# An antibody Fv against the UBA domain of a fungal NAC alpha-like protein

A lone tyrosine, just past the last helix, marks one edge of this binding site. It belongs to a nascent polypeptide-associated complex (NAC) subunit alpha-like UBA domain-containing protein from Agaricales. All structures and effects described here come from computation, and real binding may differ.

Target: MEDAFRPGGFLEKPPIKHSAAPAKESVTLKKEDVDVIVHEFEVTKAQAEKILSEAGGDLKQALESLIYPKP

Starting Fv: VH: EVQLVESGGGLVQPGGSLRLSCAASGLTFRKRLVSWVRQAPGKGLEWVSVFITSTLKNNADSVKGRFTISRDNSKNTLYLQMNSLRAEDTAVYYCARGNDEGGFDVWGQGTTVTVSS VL: DIQMTQSPSSLSASVGDRVTITCRASQSISNRLNWYQQKPGKAPKLLIYAVSNLQSGVPSRFSGSGSGTDFTLTISSLQPEDFAIYYCQEEDILGLYVTFGPGTKVDIK

Predicted starting complex, target first:
């Protein structure tokens, strides 16, 4: 997950944004679900939020991606 | 070096309780699907319970309301609390841990539960 | 819940035979369909995971295929150590369940 290298300058006109705040904020995440992923899978809060957001806020789908990671 | 060891089996009367333990060494239960699977004498494999997290777990219908699966990550141990035991619960109980690509790739030797008056 | 069936329930075969075992799910399942071998007094051993992937240490004479509701385990040339009971098994994280087929006994003819 190499999202930090994108802020370099003026690639394409980014949307009206505030630095590198990515689209992960488009989904409302339940704190208890984030906490479950952090505690059970030993990942950071940021990692858990990203995984849960990519699953559309659905904990079961997030857990599926954690149990069976892609190649 | 990788090992699962079940314990806690024994002879118990109908209506009784037992707690099975499954201790892991050389491997972790975290990030993995873990399960209890039983086999009655001369019968096939029957899934009993599955655990992902303390809030995302499930039991087979035949044991729902009577059995409770849990995991203590600090002890690297999976548990099965069995209440209201019945004769049909008589079986060898296996602990199994899932692979990150599918299937249960690590199994214990099993512990025997006999429910008989 | 998903029910799994296996066909045949038992078979007799000779060393060197090609053996095919089928597993059928009561409704379409994902590709998390696995195959196990079990010998008397032993825990099951994973052979094939995710339909067609050979588990490490399993001889290449074992193979798996299928999709949807119909899945097959094939032993291309049966060996003396292959006489055992074979189980298919499905796992579904979204449904929080695991299901085993009833088993297929492969016996010496």
């Amino acid at each position: 997950m190499e999202d930090a290298f994108r802020p370099g300058g003026f690639l394409e006109k980014p949307p009206i944004k505030h630095s590198a705040a990515p689209a992960k904020e488009s989904v409302t995440l339940k704190k208890e679900d984030v906490d479950v992923i952090v505690h059970e899978f030993e990942v950071t809060k940021a990692q858990a939020e990203k995984i849960l957001s990519e699953a559309g806020g659905d904990l079961k789908q997030a857990l599926e991606s954690l149990i069976y990671p892609k190649p | 070096e990788v090992q699962l060891v079940e314990s806690g089996g024994g002879l118990v009367q109908p209506g009784g309780s037992l707690r099975l333990s499954c201790a892991a060494s050389g491997l972790t239960f975290r990030k993995r699907l873990v399960s209890w699977v039983r086999q009655a004498p001369g019968k096939g494999l029957e899934w009993v319970s599955v655990f992902i997290t303390s809030t995302l777990k499930n039991n087979a219908d035949s044991v729902k309301g009577r059995f409770t699966i849990s995991r203590d990550n600090s002890k690297n141990t999976l548990y099965l609390q069995m209440n209201s035991l019945r004769a049909e619960d008589t079986a060898v109980y296996y602990c199994a841990r899932g692979n990150d690509e599918g299937g249960f790739d690590v199994w214990g030797q099993g512990t025997t539960v006999t429910v008989s008056s | 819940d998903i029910q799994m069936t296996q066909s045949p329930s038992s078979l007799s075969a000779s060393v060197g035979d090609r053996v095919t075992i089928t597993c059928r799910a009561s409704q379409s399942i994902s590709n998390r369909l696995n195959w196990y071998q079990q010998k008397p007094g032993k825990a099951p051993k994973l052979l094939i995971y995710a339909v067609s992937n050979l588990q490490s240490g399993v001889p290449s004479r074992f193979s798996g295929s299928g999709s949807g509701t119909d899945f097959t385990l094939t032993i291309s040339s049966l060996q003396p150590e292959d006489f055992a009971i074979y189980y298919c098994q499905e796992e579904d994280i979204l449904g929080l369940y695991v299901t085993f087929g009833p088993g297929t006994k492969v016996d010496i003819k």

Numbering is sequential along each chain. Binder residues are marked VH or VL, and unmarked residues are the target's.

At the start, the tyrosine, Y68, hydrogen-bonds to VL E91 and packs against VL R32 and VL I93. VH T53 and VH L56 cover a hydrophobic patch formed by V36, L59 and L63. On the acidic edge, VH R30 pairs with E42 and framework VH R71 with E40. Each variant is built on the current lead and compared with it.

## The light-chain side, from K60 to Y68

VH S54E with VL I93L/L94W/L96A weakens the modelled interaction. The old VL side chains cover K60, Q61, E64, I67 and Y68, and the variant has no reliable pose. Reshaping this much of CDR-L3 may spoil the fit, and VH E54 may repel nearby E40.

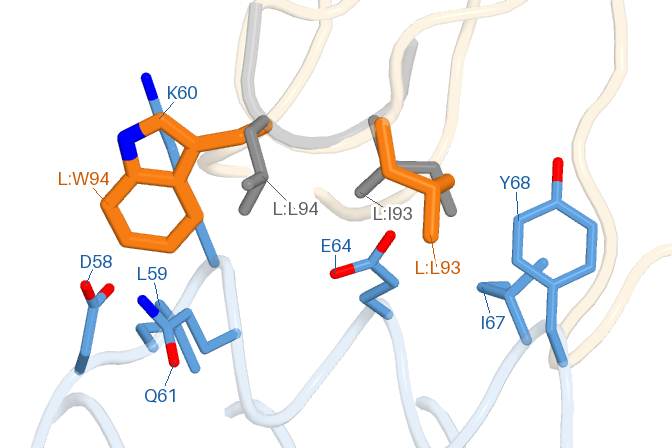
VL L94W and I93L on the earlier pose near K60, Q61, E64 and Y68, with old side chains gray, new ones orange and target residues blue. Only one of the repeated predictions is pictured each time, with dashes for its possible hydrogen bonds; the text goes by what most predictions agree on, which may be fewer bonds.

With VH D100M/G102M and VL R32W, the modelled interaction is much weaker. The two VH positions only graze the region around Y68, whereas VL R32 packs on that ring and forms a salt bridge with E64. No dependable pose emerges, possibly because the larger side chains crowd Y68.

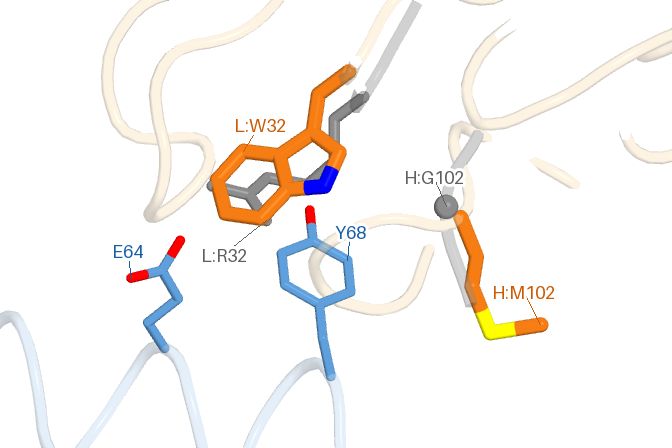
VL R32W and VH G102M on the earlier pose, beside E64 and Y68.

VH S54H with VL R32W also gives a far weaker modelled interaction, again without a trustworthy pose. The shared tryptophan is the likely suspect, being rigid and unable to pair with E64, but it is never tested alone.

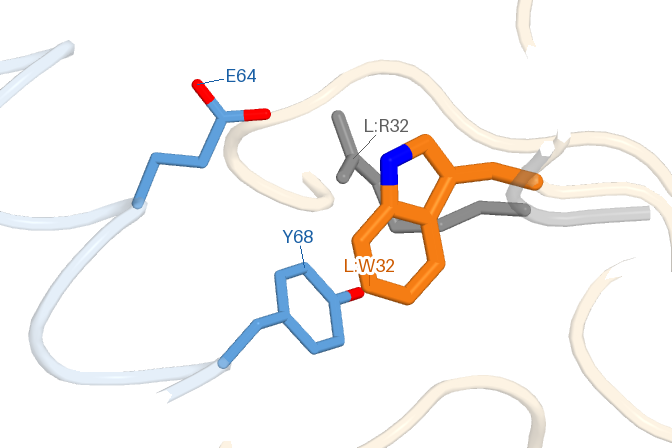
VL R32W on the earlier pose, next to E64 and Y68.

The modelled interaction weakens sharply with VH D100N and VL I93E/L94F/L96F. VL I93 normally lies against E64, I67 and Y68, so a glutamate there would probably put like charges together. The pose is too uncertain to separate this from the added bulk near K60.

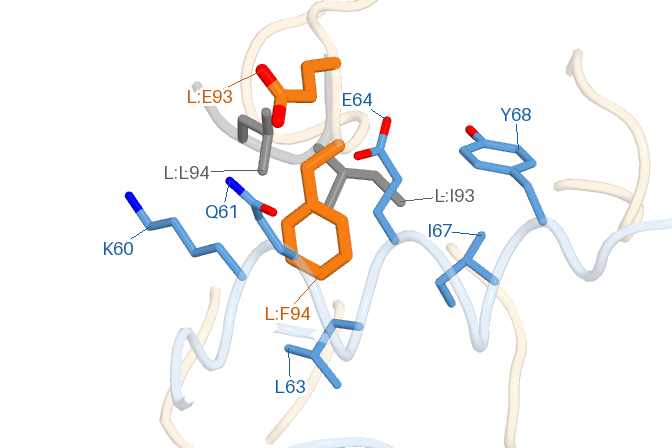
VL I93E and L94F on the earlier pose, among K60, Q61, E64, I67 and Y68.

## CDR-H1, CDR-H2 and the hydrophobic patch

VH K31G with VL R32K strengthens the modelled interaction and becomes the current lead. VH G31 gives up the lysine's packing on F41, and VL K32 stays on Y68 but loses the E64 salt bridge. Elsewhere, VH T55 gains contact with V36. These contacts hardly explain the gain, though smaller residues may let the loops settle more easily.

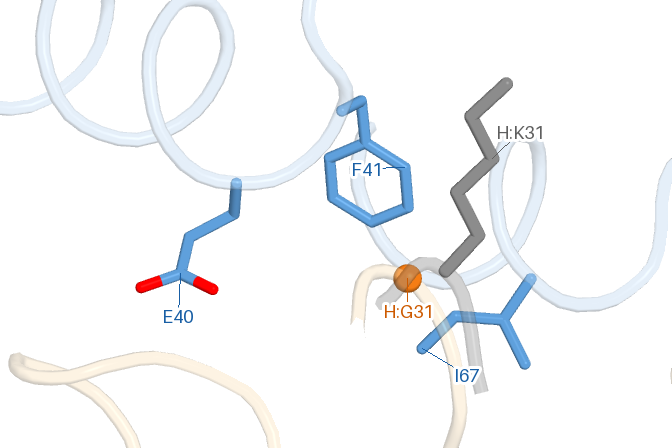
VH K31G near E40, F41 and I67.

VH T53V makes the modelled interaction stronger still and is carried forward. Valine packs on V36, E40 and L63, as threonine does, while VH T55 loses its contact with V36. Swapping a hydroxyl for a methyl keeps the shape and probably suits this largely nonpolar surface better.

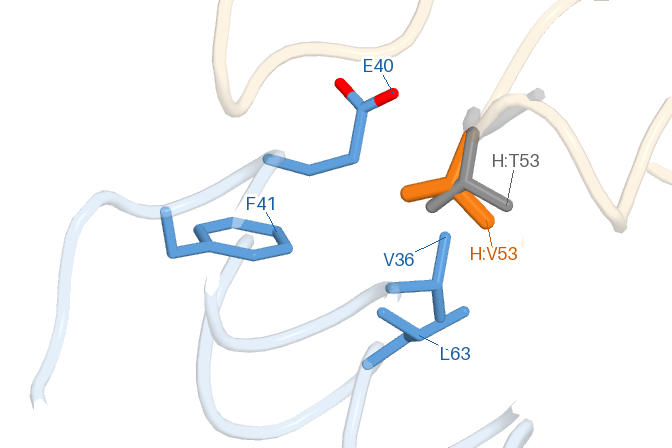
VH T53V among V36, E40, F41 and L63.

VH L56V/N99S/D100T/E101K yields a stronger modelled interaction, and all four changes stay. At VH position 56, packing moves from K60 to L59 and L63. The VH G31 backbone gains a hydrogen bond to E40, and VH I52 reaches I67, while VH V53 leaves L63 and VH N73 loses its bond to E40. The CDR-H3 residues remain peripheral, although removing their negative charge may help near an acidic site. No single change can take the credit.

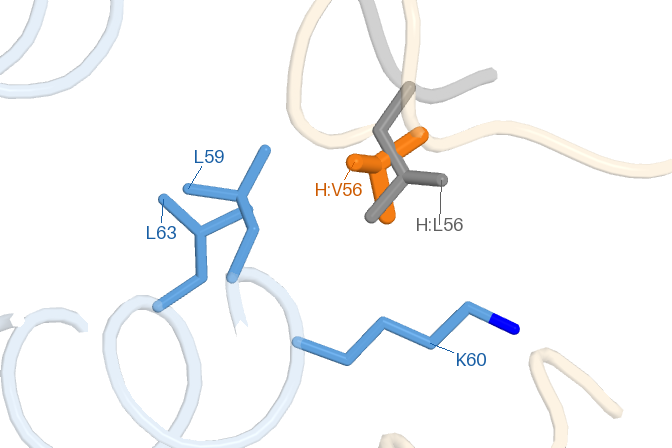
VH L56V beside L59, K60 and L63.

For VH V53K/T55Y with VL L96E, the modelled interaction is far weaker. VL E96 adds a salt bridge with K60, and VH Y55 packs on V36 and L59. However, VH K53 loses V36, VH I52 leaves L63, and VH V56 leaves both L59 and L63. The new contacts apparently cannot make up for the disrupted hydrophobic packing.

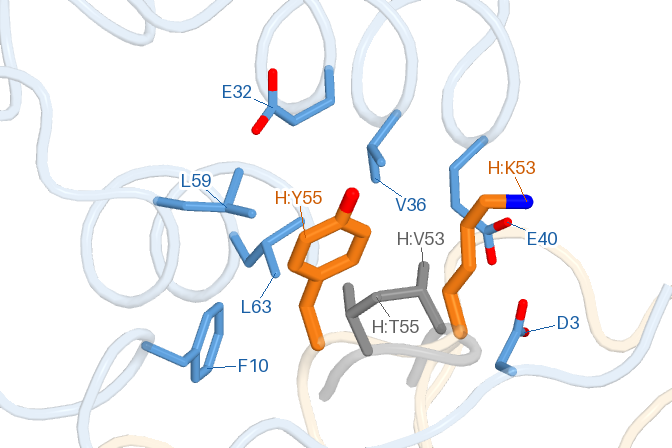
VH T55Y and V53K near V36, E40, L59 and L63, with the old binder laid onto the new pose.

## The surroundings of E40

VH R30K leaves the modelled interaction about the same and is not adopted. Like arginine, lysine hydrogen-bonds to the H39 backbone, packs on E40 and pairs with E42.

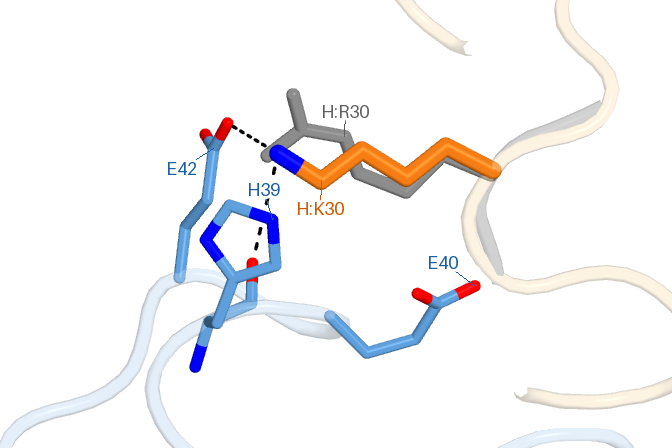
VH R30K beside H39, E40 and E42.

The modelled interaction weakens with VH V53N, so valine stays. Where valine packs on V36 and E40, asparagine only skims them and L63. Together with the threonine result, this suggests that the position prefers a compact, nonpolar side chain.

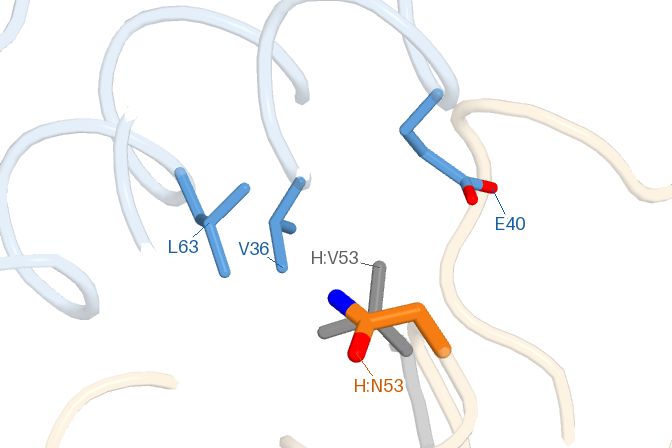
VH V53N facing V36, E40 and L63.

## CDR-L3 and CDR-H3

VH V34L with VL D92S/L96V strengthens the modelled interaction and becomes the current lead. Neither VH position 34 nor VL position 92 makes steady target contact before or after, and VL V96 keeps the leucine's packing on K60. The gains lie elsewhere: VH V53 and VL I93 pack on L63, and VH V56 on K60. This suggests an indirect improvement in how the loops sit.

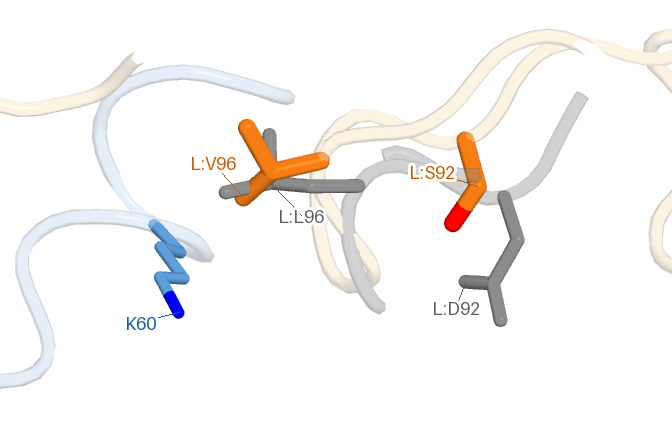
VL L96V and D92S, shown with K60.

VH K101G makes no appreciable difference to the modelled interaction, and lysine is retained. Either residue only brushes Y68, although neighboring VH T100 now packs on P69. A positive charge here seems unnecessary.

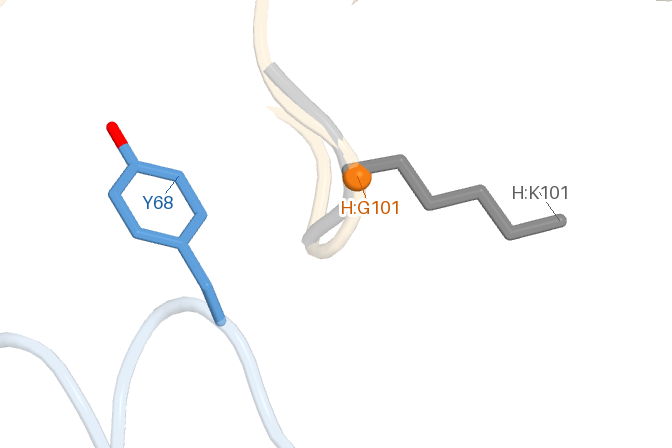
VH K101G near Y68.

## The two flanks of the site

With VH R30K/G31I/G102W and VL K32L, the modelled interaction becomes much weaker. No reliable pose remains to show what becomes of the VH G31 bond to E40 or the VL K32 packing on Y68. Since VH R30K alone is neutral in an earlier lead, suspicion falls on the other changes, especially the bulk replacing two glycines.

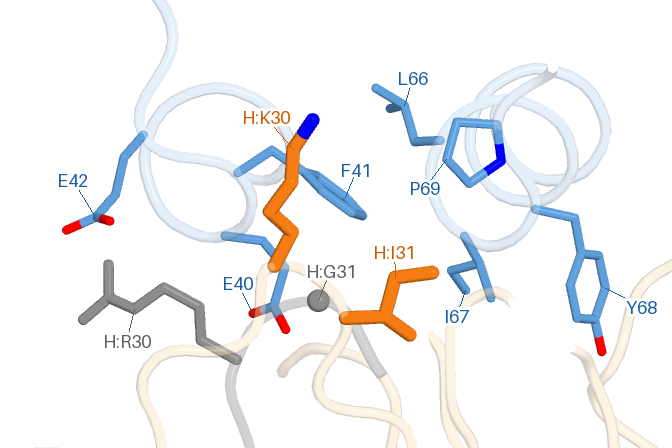
VH R30K and G31I on the earlier pose, near E40, F41, E42 and I67.

VH I52A/T55V with VL K32Y/I93L weakens the modelled interaction. VH A52 no longer packs on L63, and VH V55 loses the threonine's contact with E32. VL Y32 stays against Y68, but VL L93 loses that ring and VL L94 slips off E64. Thinner packing in both chains is the probable cause.

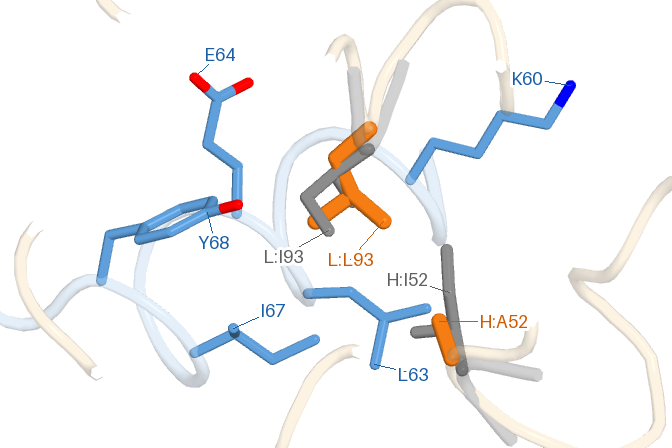
VL I93L and VH I52A around L63, E64, I67 and Y68.

A much weaker modelled interaction follows from VH R30D/S54F/S99A. Aspartate replaces the salt-bridge partner of E42 and may repel both it and E40. Phenylalanine also adds bulk where serine just grazes V36, and without a dependable pose the cause stays open.

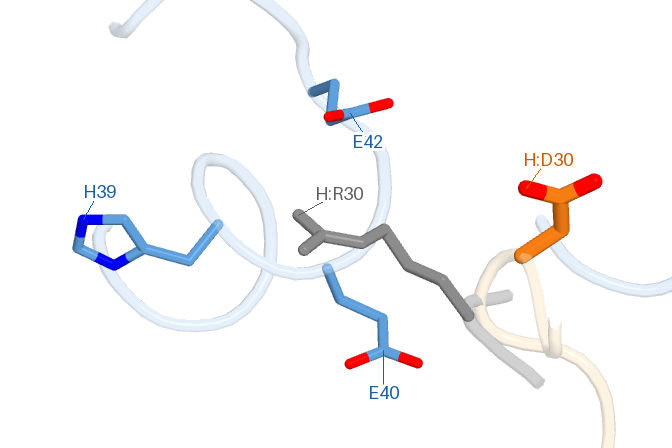
VH R30D on the earlier pose, beside H39, E40 and E42.

VH G31Y with VL L94S leaves the modelled interaction weaker. The tyrosine packs on E40 and F41 and hydrogen-bonds to E42, and VH V53 reaches F41. In exchange, the glycine's backbone bond to E40 disappears, and VH R30 loses its H39 bond and E40 packing. VL S94 also gives up the leucine's packing on K60, Q61 and E64, so either change could be responsible.

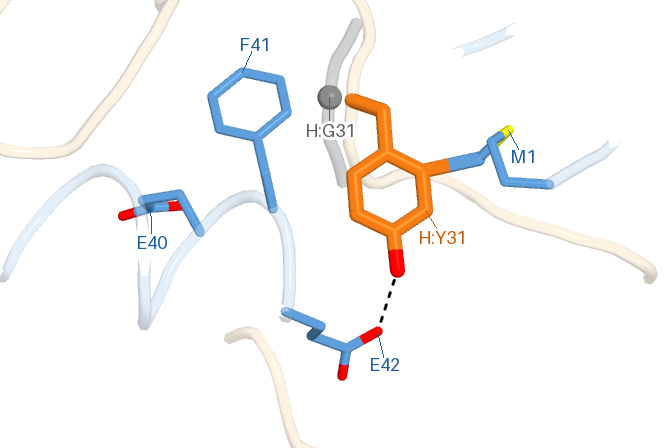
VH G31Y near E40, F41 and E42, with the old binder laid onto the new pose.

Under VH R30G/S99D, the modelled interaction is essentially unchanged, and the current lead stands. Glycine gives up the H39 hydrogen bond and the E42 salt bridge, while VH D99, like serine, only grazes Y68. The arginine's contacts therefore seem to contribute little, unless the second change compensates.

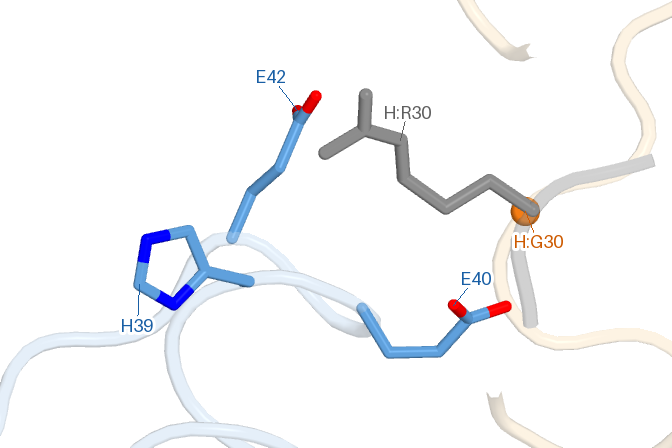
VH R30G beside H39, E40 and E42.

## The whole interface

The best design carries VH K31G/V34L/T53V/L56V/N99S/D100T/E101K and VL R32K/D92S/L96V. Its modelled interaction is far stronger than that of the starting Fv, and its interface is predicted with confidence.

Best design: VH: EVQLVESGGGLVQPGGSLRLSCAASGLTFRGRLLSWVRQAPGKGLEWVSVFIVSTVKNNADSVKGRFTISRDNSKNTLYLQMNSLRAEDTAVYYCARGSTKGGFDVWGQGTTVTVSS VL: DIQMTQSPSSLSASVGDRVTITCRASQSISNKLNWYQQKPGKAPKLLIYAVSNLQSGVPSRFSGSGSGTDFTLTISSLQPEDFAIYYCQEESILGVYVTFGPGTKVDIK

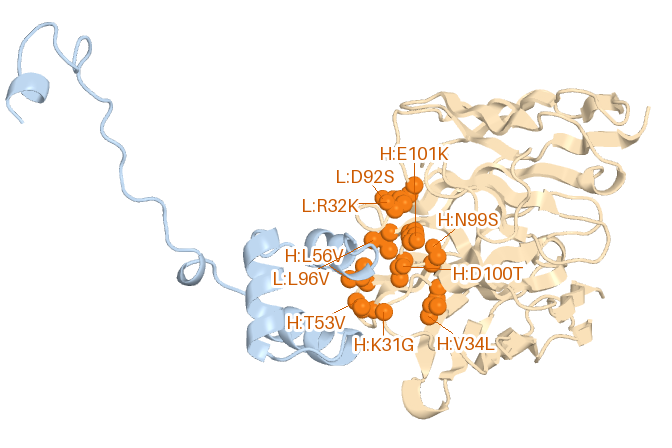
The final complex, with the target pale blue, the binder pale orange and side chains that differ from the start as orange spheres.

The predictions favor compact aliphatic side chains over V36, L59 and L63, supplied by VH I52, V53 and V56. The evidence is clearest at VH position 53, where valine outperforms both threonine and asparagine. The aliphatic VL residues I93, L94 and V96 extend this packing from K60 to Y68, whose ring lies against VL K32 and hydrogen-bonds to VL E91.

On the acidic edge, the favored arrangement holds E40 with VH R71 and the backbone of a small VH G31. VH position 30 appears to accept arginine, lysine or glycine, and salt bridges to E42 and E64 seem dispensable.

The predictions argue against polar residues at VH position 53 and against trading hydrophobic packing for a salt bridge. Less certainly, because these changes come in groups, they disfavor bulky residues at VH positions 31 and 102, tryptophan at VL position 32, and acidic side chains facing E40, E42 or E64.